# Reading a nanobody's interface with a DUF2203 protein

Target, a bacterial DUF2203 family protein (possibly one domain of it): MPRRHFTPKQANRTLPLVRRIAADILAAGDELRSLGETPPAESVQALRQRIRDLMDELESIGCSWRDWDFETGLVDFPARIDGRPVLLCWRSDEETITWYHTPEGGYAARRPIPADLL

Starting binder, a nanobody: QVQLVESGGGLVQAGGSLRLSCAASGRTHLINAVGWFRQAQGKEREFVATIIFLVNNTYYTNSVKGRFTISRDDATNTVYLQMNSLKPEDTAIYYCAADTRLSLRPSTNPEDYDYWGQGTQVTVSS

Predicted complex (target, then binder):
Amino acid sequence: MPRRHFTPKQANRTLPLVRRIAADILAAGDELRSLGETPPAESVQALRQRIRDLMDELESIGCSWRDWDFETGLVDFPARIDGRPVLLCWRSDEETITWYHTPEGGYAARRPIPADLL
Amino acid sequence: QVQLVESGGGLVQAGGSLRLSCAASGRTHLINAVGWFRQAQGKEREFVATIIFLVNNTYYTNSVKGRFTISRDDATNTVYLQMNSLKPEDTAIYYCAADTRLSLRPSTNPEDYDYWGQGTQVTVSS
């Protein structure tokens, strides 16, 4: 399938939906951690399936969950800046998407998106 | 408080197969991954395979790839290690272990596993 690419403006227009999905992933993770002594097996299975479905929903939009430990929520959006493939990078505690990085550089090497592209 | 019990070990000829079971009881909802480790006589415990429950992601040490398959049955809280094409160097005590961290990353480090079974002996004769 062709891989969707975003401009920074397109990614930011999508953000209200992505923010809700990310919040739901984190909430389901918290619920899974907080289960009591003897939860029904189907409740555990349902929470795991809900997380998988939400991660698949992000993929269907064209972005990917990148918070492997389910802490703050990190989502990457495939994009191009100056004709080069990059990932727009959003952490769920950030109001808008204003950072990007190369696929190789990862989150630690993220840089501000040029203001004229926002 | 998670208990793990391994079964299915035994004596088998080289080239044969065994299926190990790791049955979990107690607070099994805490388990986010199960790993198999093995310890041959006179050697340190080494990683064999792991399965991450959330995404069904599996990882194997190189020496068992293509011969061993880890799988999980959600209904019975049991993880299996299907061991095919067994070699004498696979002889060891096999342990299952449970990792309670909510993570998508496989771990080959025994220190990341909070609960351990008592082990089951696998002996492969030539």

The target site combines helical residues, including Val44, Arg48 and Arg52, with two loop stretches, Gly36 to Pro40 and Trp65 to Phe70. Nanobody numbering is sequential along the chain. All structures and binding effects here come from computer models, with nothing measured.

Each variant is built on the running best and compared with it. Mutations are always in the binder.

## CDR3 and its neighbouring loops

CDR3's Leu104 lies against target Trp68 and Phe70, with a backbone hydrogen bond to Trp68. What does leucine 104 to isoleucine do?

Prediction: Binding is predicted to be weaker. The variant has no reliable pose, so the cost of this small change in branching is unexplained.

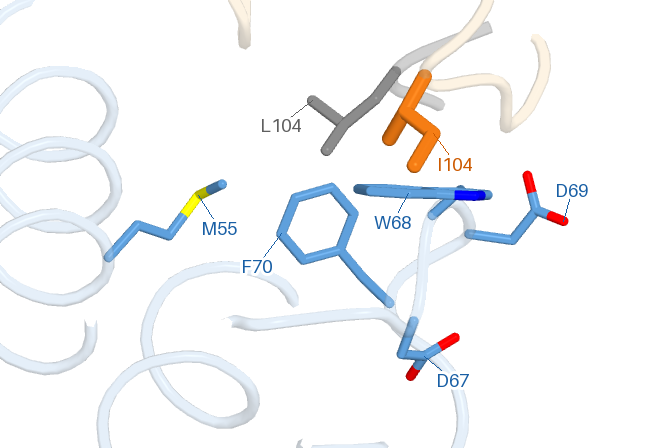
Leucine 104 to isoleucine near target Trp68 and Phe70, with the old side chain gray, the new one orange and target residues blue. Each close-up shows one of several predicted models, with close polar atoms joined by dashes; the description keeps to bonds found in a majority of the models.

CDR1's His29 touches target Pro39 and Val44 and hydrogen-bonds to Gly36's backbone, while CDR3's Leu102 meets target Gly29, Arg33 and Phe70. What follows from histidine 29 to isoleucine with leucine 102 to tyrosine?

Prediction: Predicted affinity is much lower, and the pose is uncertain. A lost hydrogen bond or a crowded tyrosine ring could be responsible.

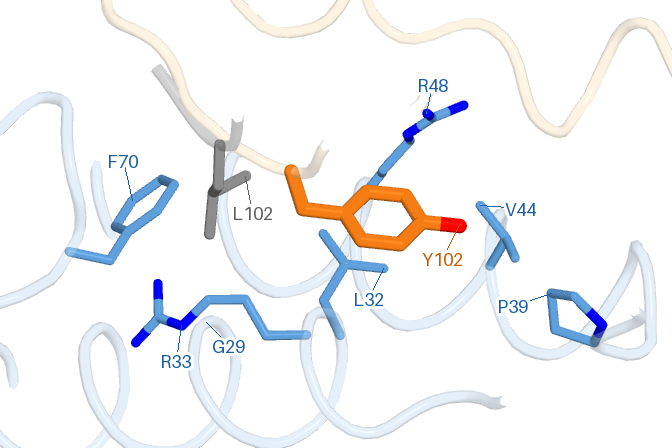
Leucine 102 to tyrosine near target Gly29, Arg33 and Phe70.

CDR3's Ser103 hydrogen-bonds to target Asp69. How does serine 103 to glycine fare?

Prediction: It is predicted to be deleterious, with no dependable pose. Glycine removes the hydroxyl and may also loosen the loop.

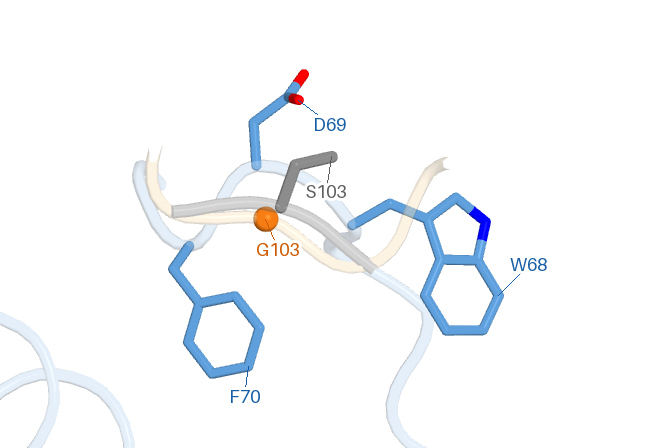
Serine 103 to glycine near target Asp69.

CDR1's Asn32 only grazes target Arg48, and binder Leu104 rests on target Trp68 and Phe70. What about asparagine 32 to proline with leucine 104 to phenylalanine?

Prediction: The pair gives much weaker predicted binding and an unresolved pose. Proline could distort CDR1, or phenylalanine could be too bulky.

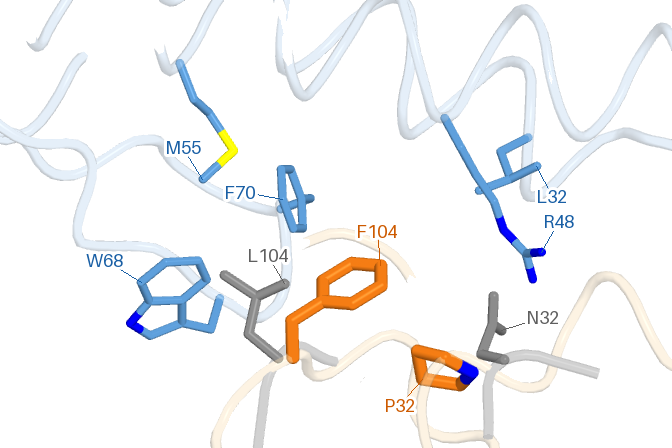
Asparagine 32 to proline and leucine 104 to phenylalanine, with target Arg48, Trp68 and Phe70.

CDR2's Leu54 contacts target Arg48, Ile51 and Phe70, and its backbone bonds to Arg52. Binder Leu102 also reaches target Phe70. What happens with leucine 54 to glutamine and leucine 102 to aspartate?

Prediction: Predicted affinity is far lower, and no pose is trustworthy. Both mutations put polar groups beside an aromatic ring, which probably spoils hydrophobic packing, though their effects cannot be separated.

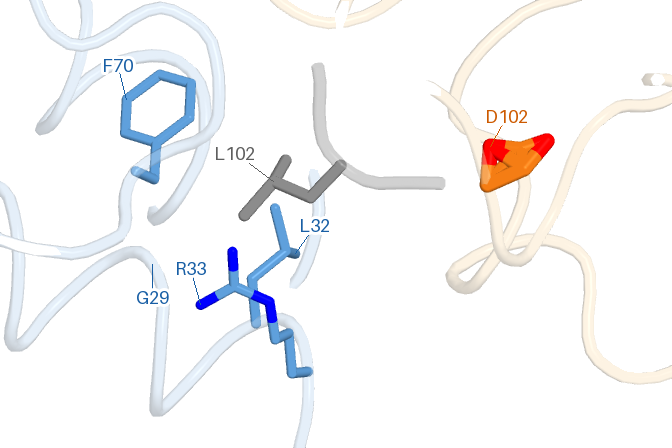
Leucine 102 to aspartate, overlaid on the earlier pose near target Arg33 and Phe70.

CDR1's Ile31 hydrogen-bonds through its backbone to target Arg48, and binder Leu104 sits on target Trp68 and Phe70. How does isoleucine 31 to leucine with leucine 104 to phenylalanine compare?

Prediction: Predicted binding is weaker. With two mutations and an uncertain pose, neither can be singled out.

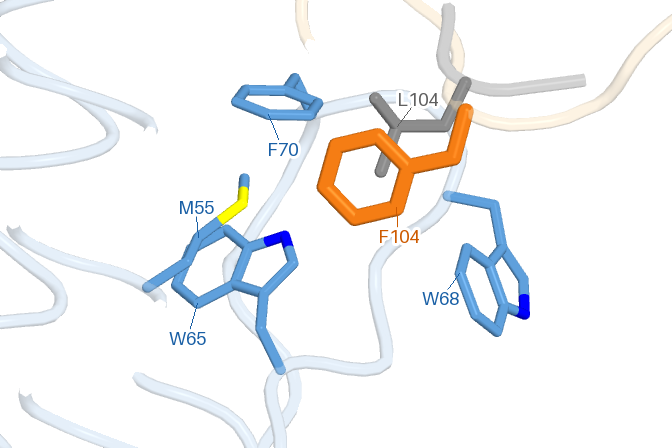
Leucine 104 to phenylalanine near target Trp68 and Phe70.

Binder Leu104 offers target Trp68 and Phe70 a nonpolar surface. What is the effect of leucine 104 to serine?

Prediction: This mutation is predicted to be strongly deleterious. The pose is unclear, but serine is probably too small and polar to cover the rings.

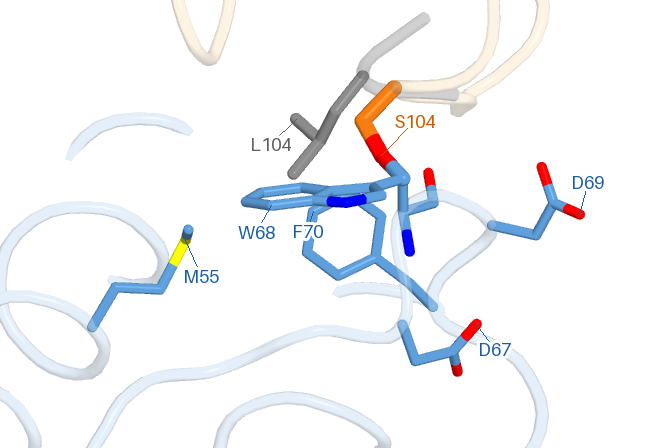
Leucine 104 to serine near target Trp68 and Phe70.

## The binder's CDR1 side

Target Arg48 bonds to the backbone of binder Ile31 and lies against CDR2's Phe53. What comes of isoleucine 31 to aspartate with phenylalanine 53 to glutamate?

Prediction: Predicted affinity is lower, without a reliable pose. Acids can pair with arginine, but here any attraction may not repay the lost nonpolar bulk.

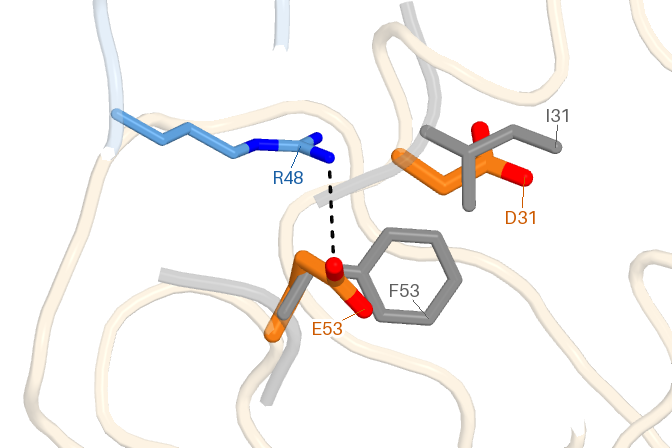
Isoleucine 31 to aspartate and phenylalanine 53 to glutamate beside target Arg48.

CDR1's Arg27 touches target Glu37 and forms a salt bridge with it. What does arginine 27 to tryptophan do?

Prediction: Predicted binding is stronger, and this becomes the running best. Trp27 lies against target Thr38. Binder His29 trades its bond to target Gly36 for one to Pro39's backbone, touches Ala41 and gains a backbone bond to Arg48, while binder Leu54 leaves target Ile51. The resettled CDR1 seems to outweigh the lost salt bridge.

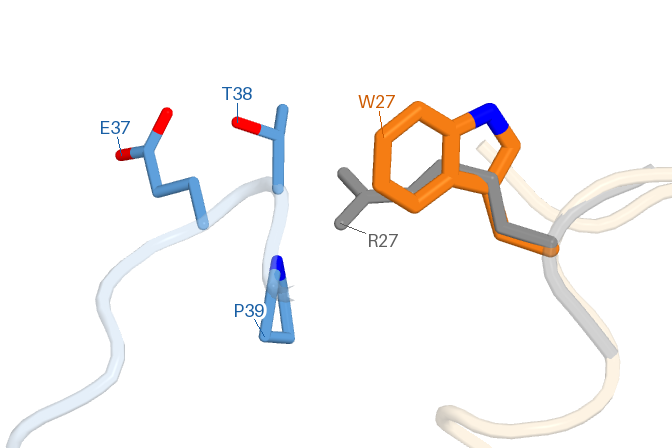
Arginine 27 to tryptophan, with the binders superimposed near target Glu37, Thr38 and Pro39.

Binder His29 now contacts target Ala41 and Val44, with hydrogen bonds to Pro39 and Arg48. How does histidine 29 to phenylalanine fare?

Prediction: Predicted affinity is much lower, and the pose is unresolved. The larger ring may not fit, and it cannot form histidine's side-chain bond.

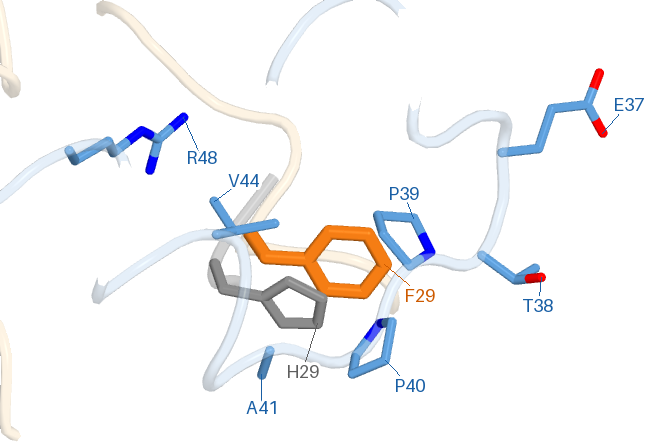
Histidine 29 to phenylalanine near target Pro39, Ala41 and Val44.

CDR1's Leu30 touches target Pro39, and binder Leu54 meets target Arg48, Arg52 and Phe70. What about leucine 30 to isoleucine with leucine 54 to glycine?

Prediction: Together they are predicted to be strongly deleterious, with no dependable pose. Glycine plausibly leaves a gap, although isoleucine may contribute.

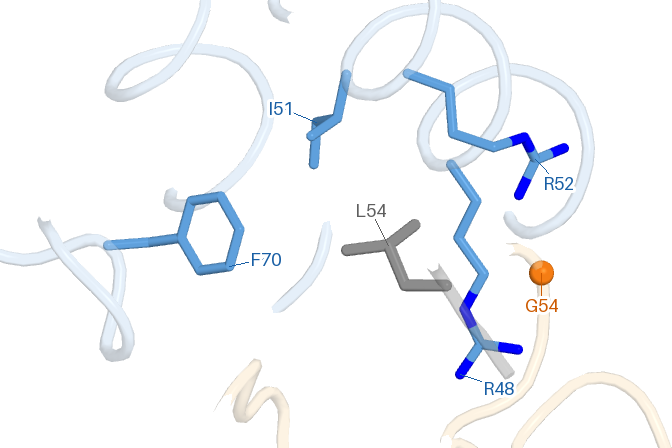
Leucine 54 to glycine, overlaid on the earlier pose near target Arg48, Arg52 and Phe70.

## Across CDR1, CDR2 and CDR3

Binder Leu104 still lies on target Trp68 and Phe70. What does leucine 104 to isoleucine do with binder Trp27 present?

Prediction: This time predicted affinity is higher, and Ile104 joins the running best. It keeps leucine's packing partners and backbone bond, so the contacts do not explain the gain. The reversal suggests that its effect depends on how the rest of the binder sits.

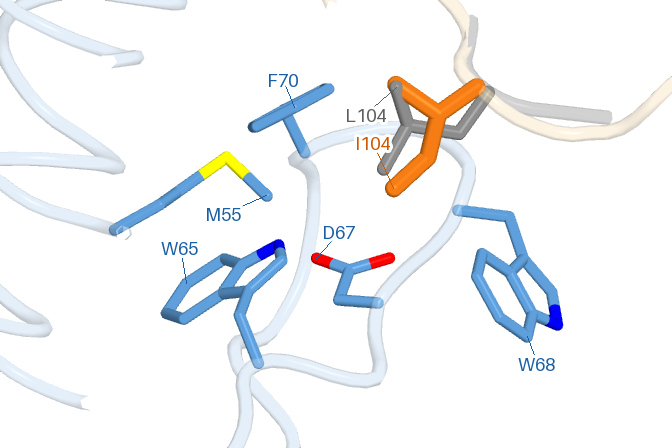
Leucine 104 to isoleucine near target Trp65, Trp68 and Phe70.

Binder Ile31 holds target Arg48 through its backbone. What happens with isoleucine 31 to leucine alone?

Prediction: Predicted binding is much weaker. The backbone bond survives, but binder Trp27 loses target Thr38, and binder His29 moves from target Pro39 and Ala41 toward Leu35, Gly36 and Glu37. Leucine appears to act indirectly, by shifting CDR1.

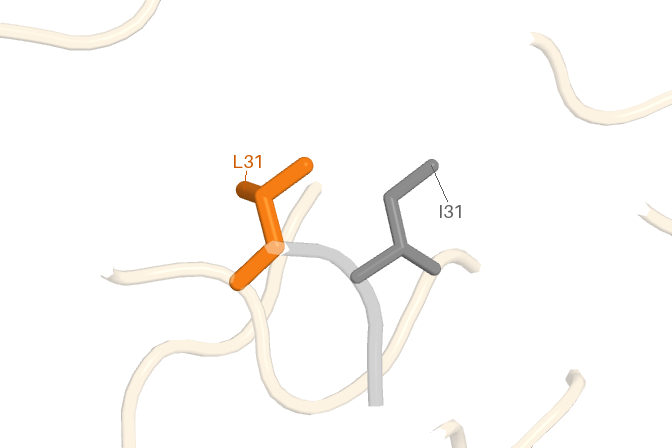
Isoleucine 31 to leucine, with no target residue close enough to draw.

Binder His29 touches target Ala41 and Val44 and bonds to Pro39 and Arg48, while binder Ser103 bonds to target Trp68 and Asp69. What follows from histidine 29 to valine with serine 103 to histidine?

Prediction: The pair is predicted to be beneficial and is carried forward. Val29 nestles against target Ala41, Val44 and Gln45 and keeps the backbone bond to Arg48. His103 only brushes target Trp68, Asp69 and Phe70. Binder Leu30 gains a backbone bond to target Arg48, and binder Leu102 reaches target Ile51. Better packing may offset the lost hydrogen bonds, but neither mutation can claim the gain alone.

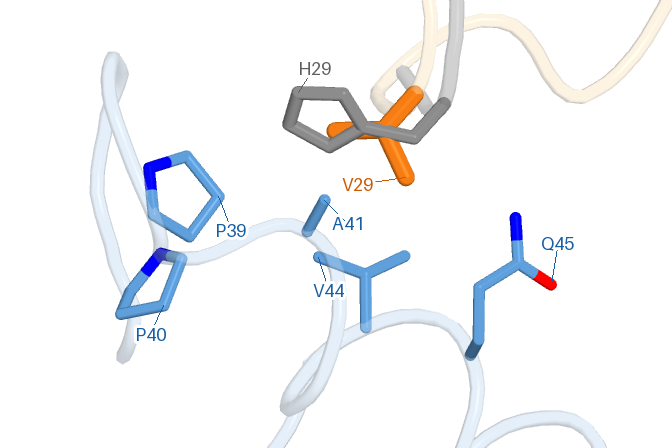
Histidine 29 to valine near target Ala41, Val44 and Gln45.

Binder Val29 covers target Ala41, Val44 and Gln45, and binder Ile104 covers target Trp68 and Phe70. How does valine 29 to glycine with isoleucine 104 to phenylalanine compare?

Prediction: Predicted affinity is far lower, and the pose is uncertain. One contact may be left empty, the other overfilled, or both.

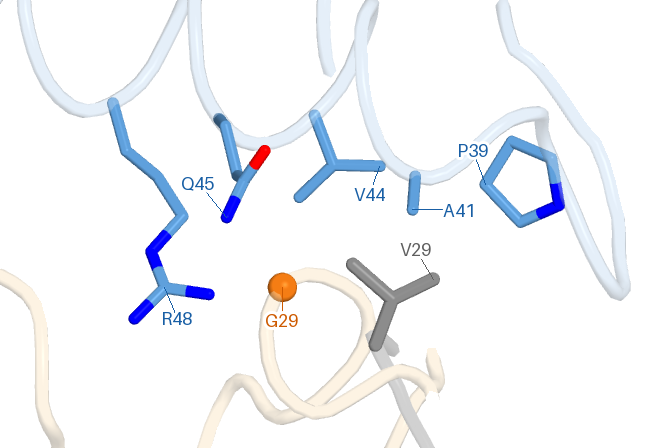
Valine 29 to glycine near target Ala41, Val44 and Gln45.

Binder Ile31 retains its backbone bond to target Arg48, while CDR3's Asp112 has no lasting target contact. What about isoleucine 31 to leucine with aspartate 112 to glutamate?

Prediction: Predicted binding is stronger, and both mutations enter the running best. Leu31 keeps the bond, and Glu112 makes no steady contact either. Binder Trp27 gains target Glu37 and binder Leu30 gains target Val44, while binder Val29 loses its bond to target Arg48 and binder Leu102 leaves target Ile51. Leu31 may suit a loop carrying Val29, but His103 or Glu112 could also explain the reversal.

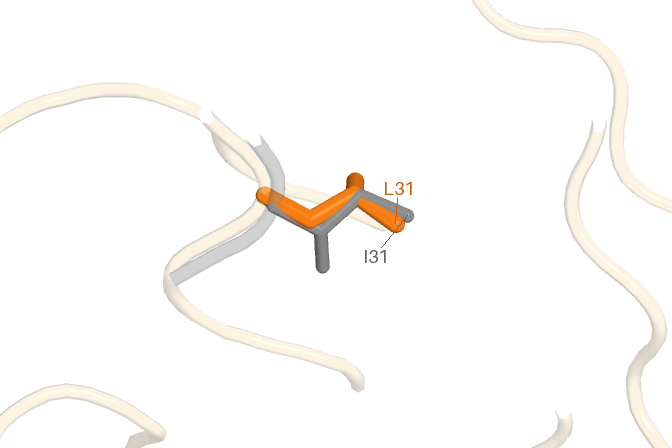
Isoleucine 31 to leucine, shown without target residues because none is near enough.

Binder Leu54 contacts target Arg48 and Phe70, with a backbone bond to Arg52. What is the effect of leucine 54 to arginine?

Prediction: It is predicted to be strongly deleterious, with no reliable pose. A positive charge beside two target arginines probably adds repulsion to the loss of leucine's packing.

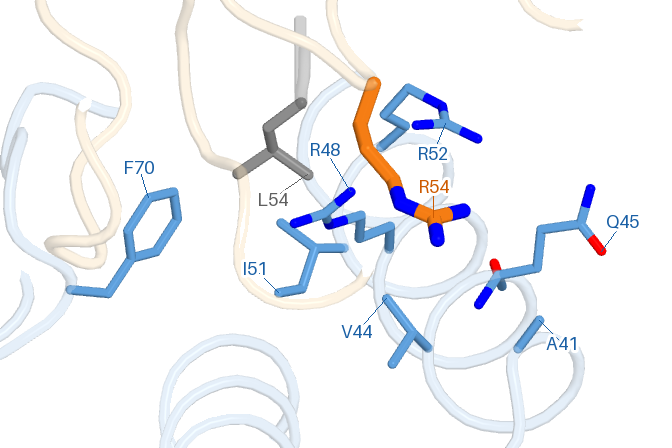
Leucine 54 to arginine, overlaid on the earlier pose near target Arg48, Arg52 and Phe70.

Binder Ile104 rests on target Trp68 and Phe70. What does isoleucine 104 to glycine do?

Prediction: Predicted binding is much weaker, and the pose is unresolved. Glycine can still form a backbone bond, so the likely causes are lost packing and a looser loop.

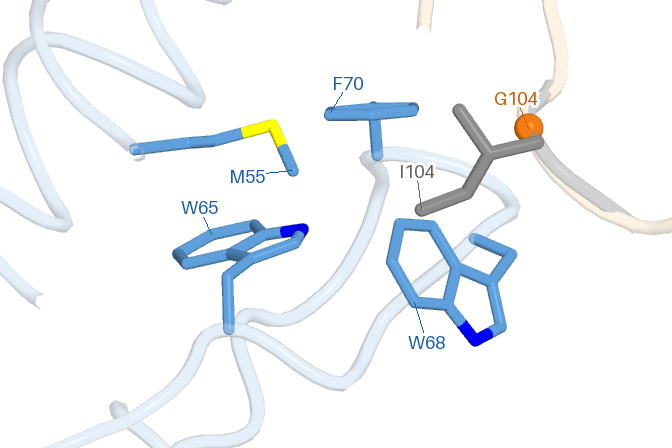
Isoleucine 104 to glycine near target Trp68 and Phe70.

## What the target asks of a binder

The overall best carries Trp27, Val29, Leu31, His103, Ile104 and Glu112. Its modelled interface is confident, and its predicted affinity is far higher than the starting binder's.

Final binder: QVQLVESGGGLVQAGGSLRLSCAASGWTVLLNAVGWFRQAQGKEREFVATIIFLVNNTYYTNSVKGRFTISRDDATNTVYLQMNSLKPEDTAIYYCAADTRLHIRPSTNPEEYDYWGQGTQVTVSS

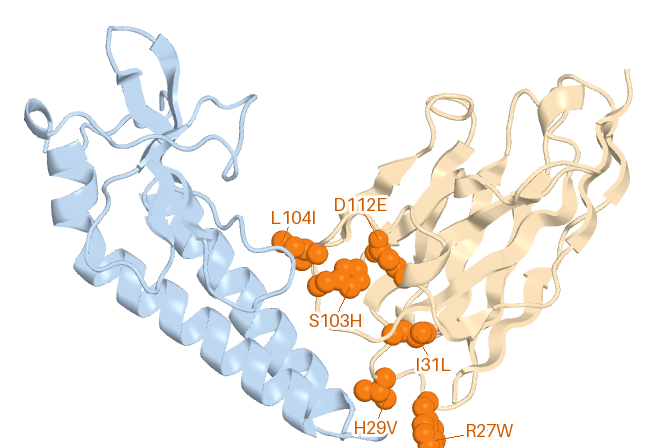
The whole final complex, with the target pale blue, the binder pale orange and side chains that differ from the start as orange spheres.

The predictions favor medium-sized aliphatic side chains around target Phe70: binder Leu54, Leu102 and Ile104. Position 104 also bonds backbone to backbone with target Trp68. Binder Arg105 and Pro106 lie against that tryptophan, and Arg105 forms a salt bridge with target Asp69, though neither was varied.

In CDR1, they favor tryptophan at 27 against target Glu37 and Thr38, and a compact valine at 29 against target Ala41 and Val44, with the caveat that Val29 arrived alongside His103. The backbones of binder Leu30 and Leu31 hold target Arg48.

The predictions argue against serine or glycine at binder position 104, arginine at 54, phenylalanine at 29 and glycine at 103. Phenylalanine at 104, replacements at 102 and acids near target Arg48 also look unfavorable, but were tried only in pairs. Swaps between leucine and isoleucine at 31 and 104 go either way, so each needs judging within the design that will carry it.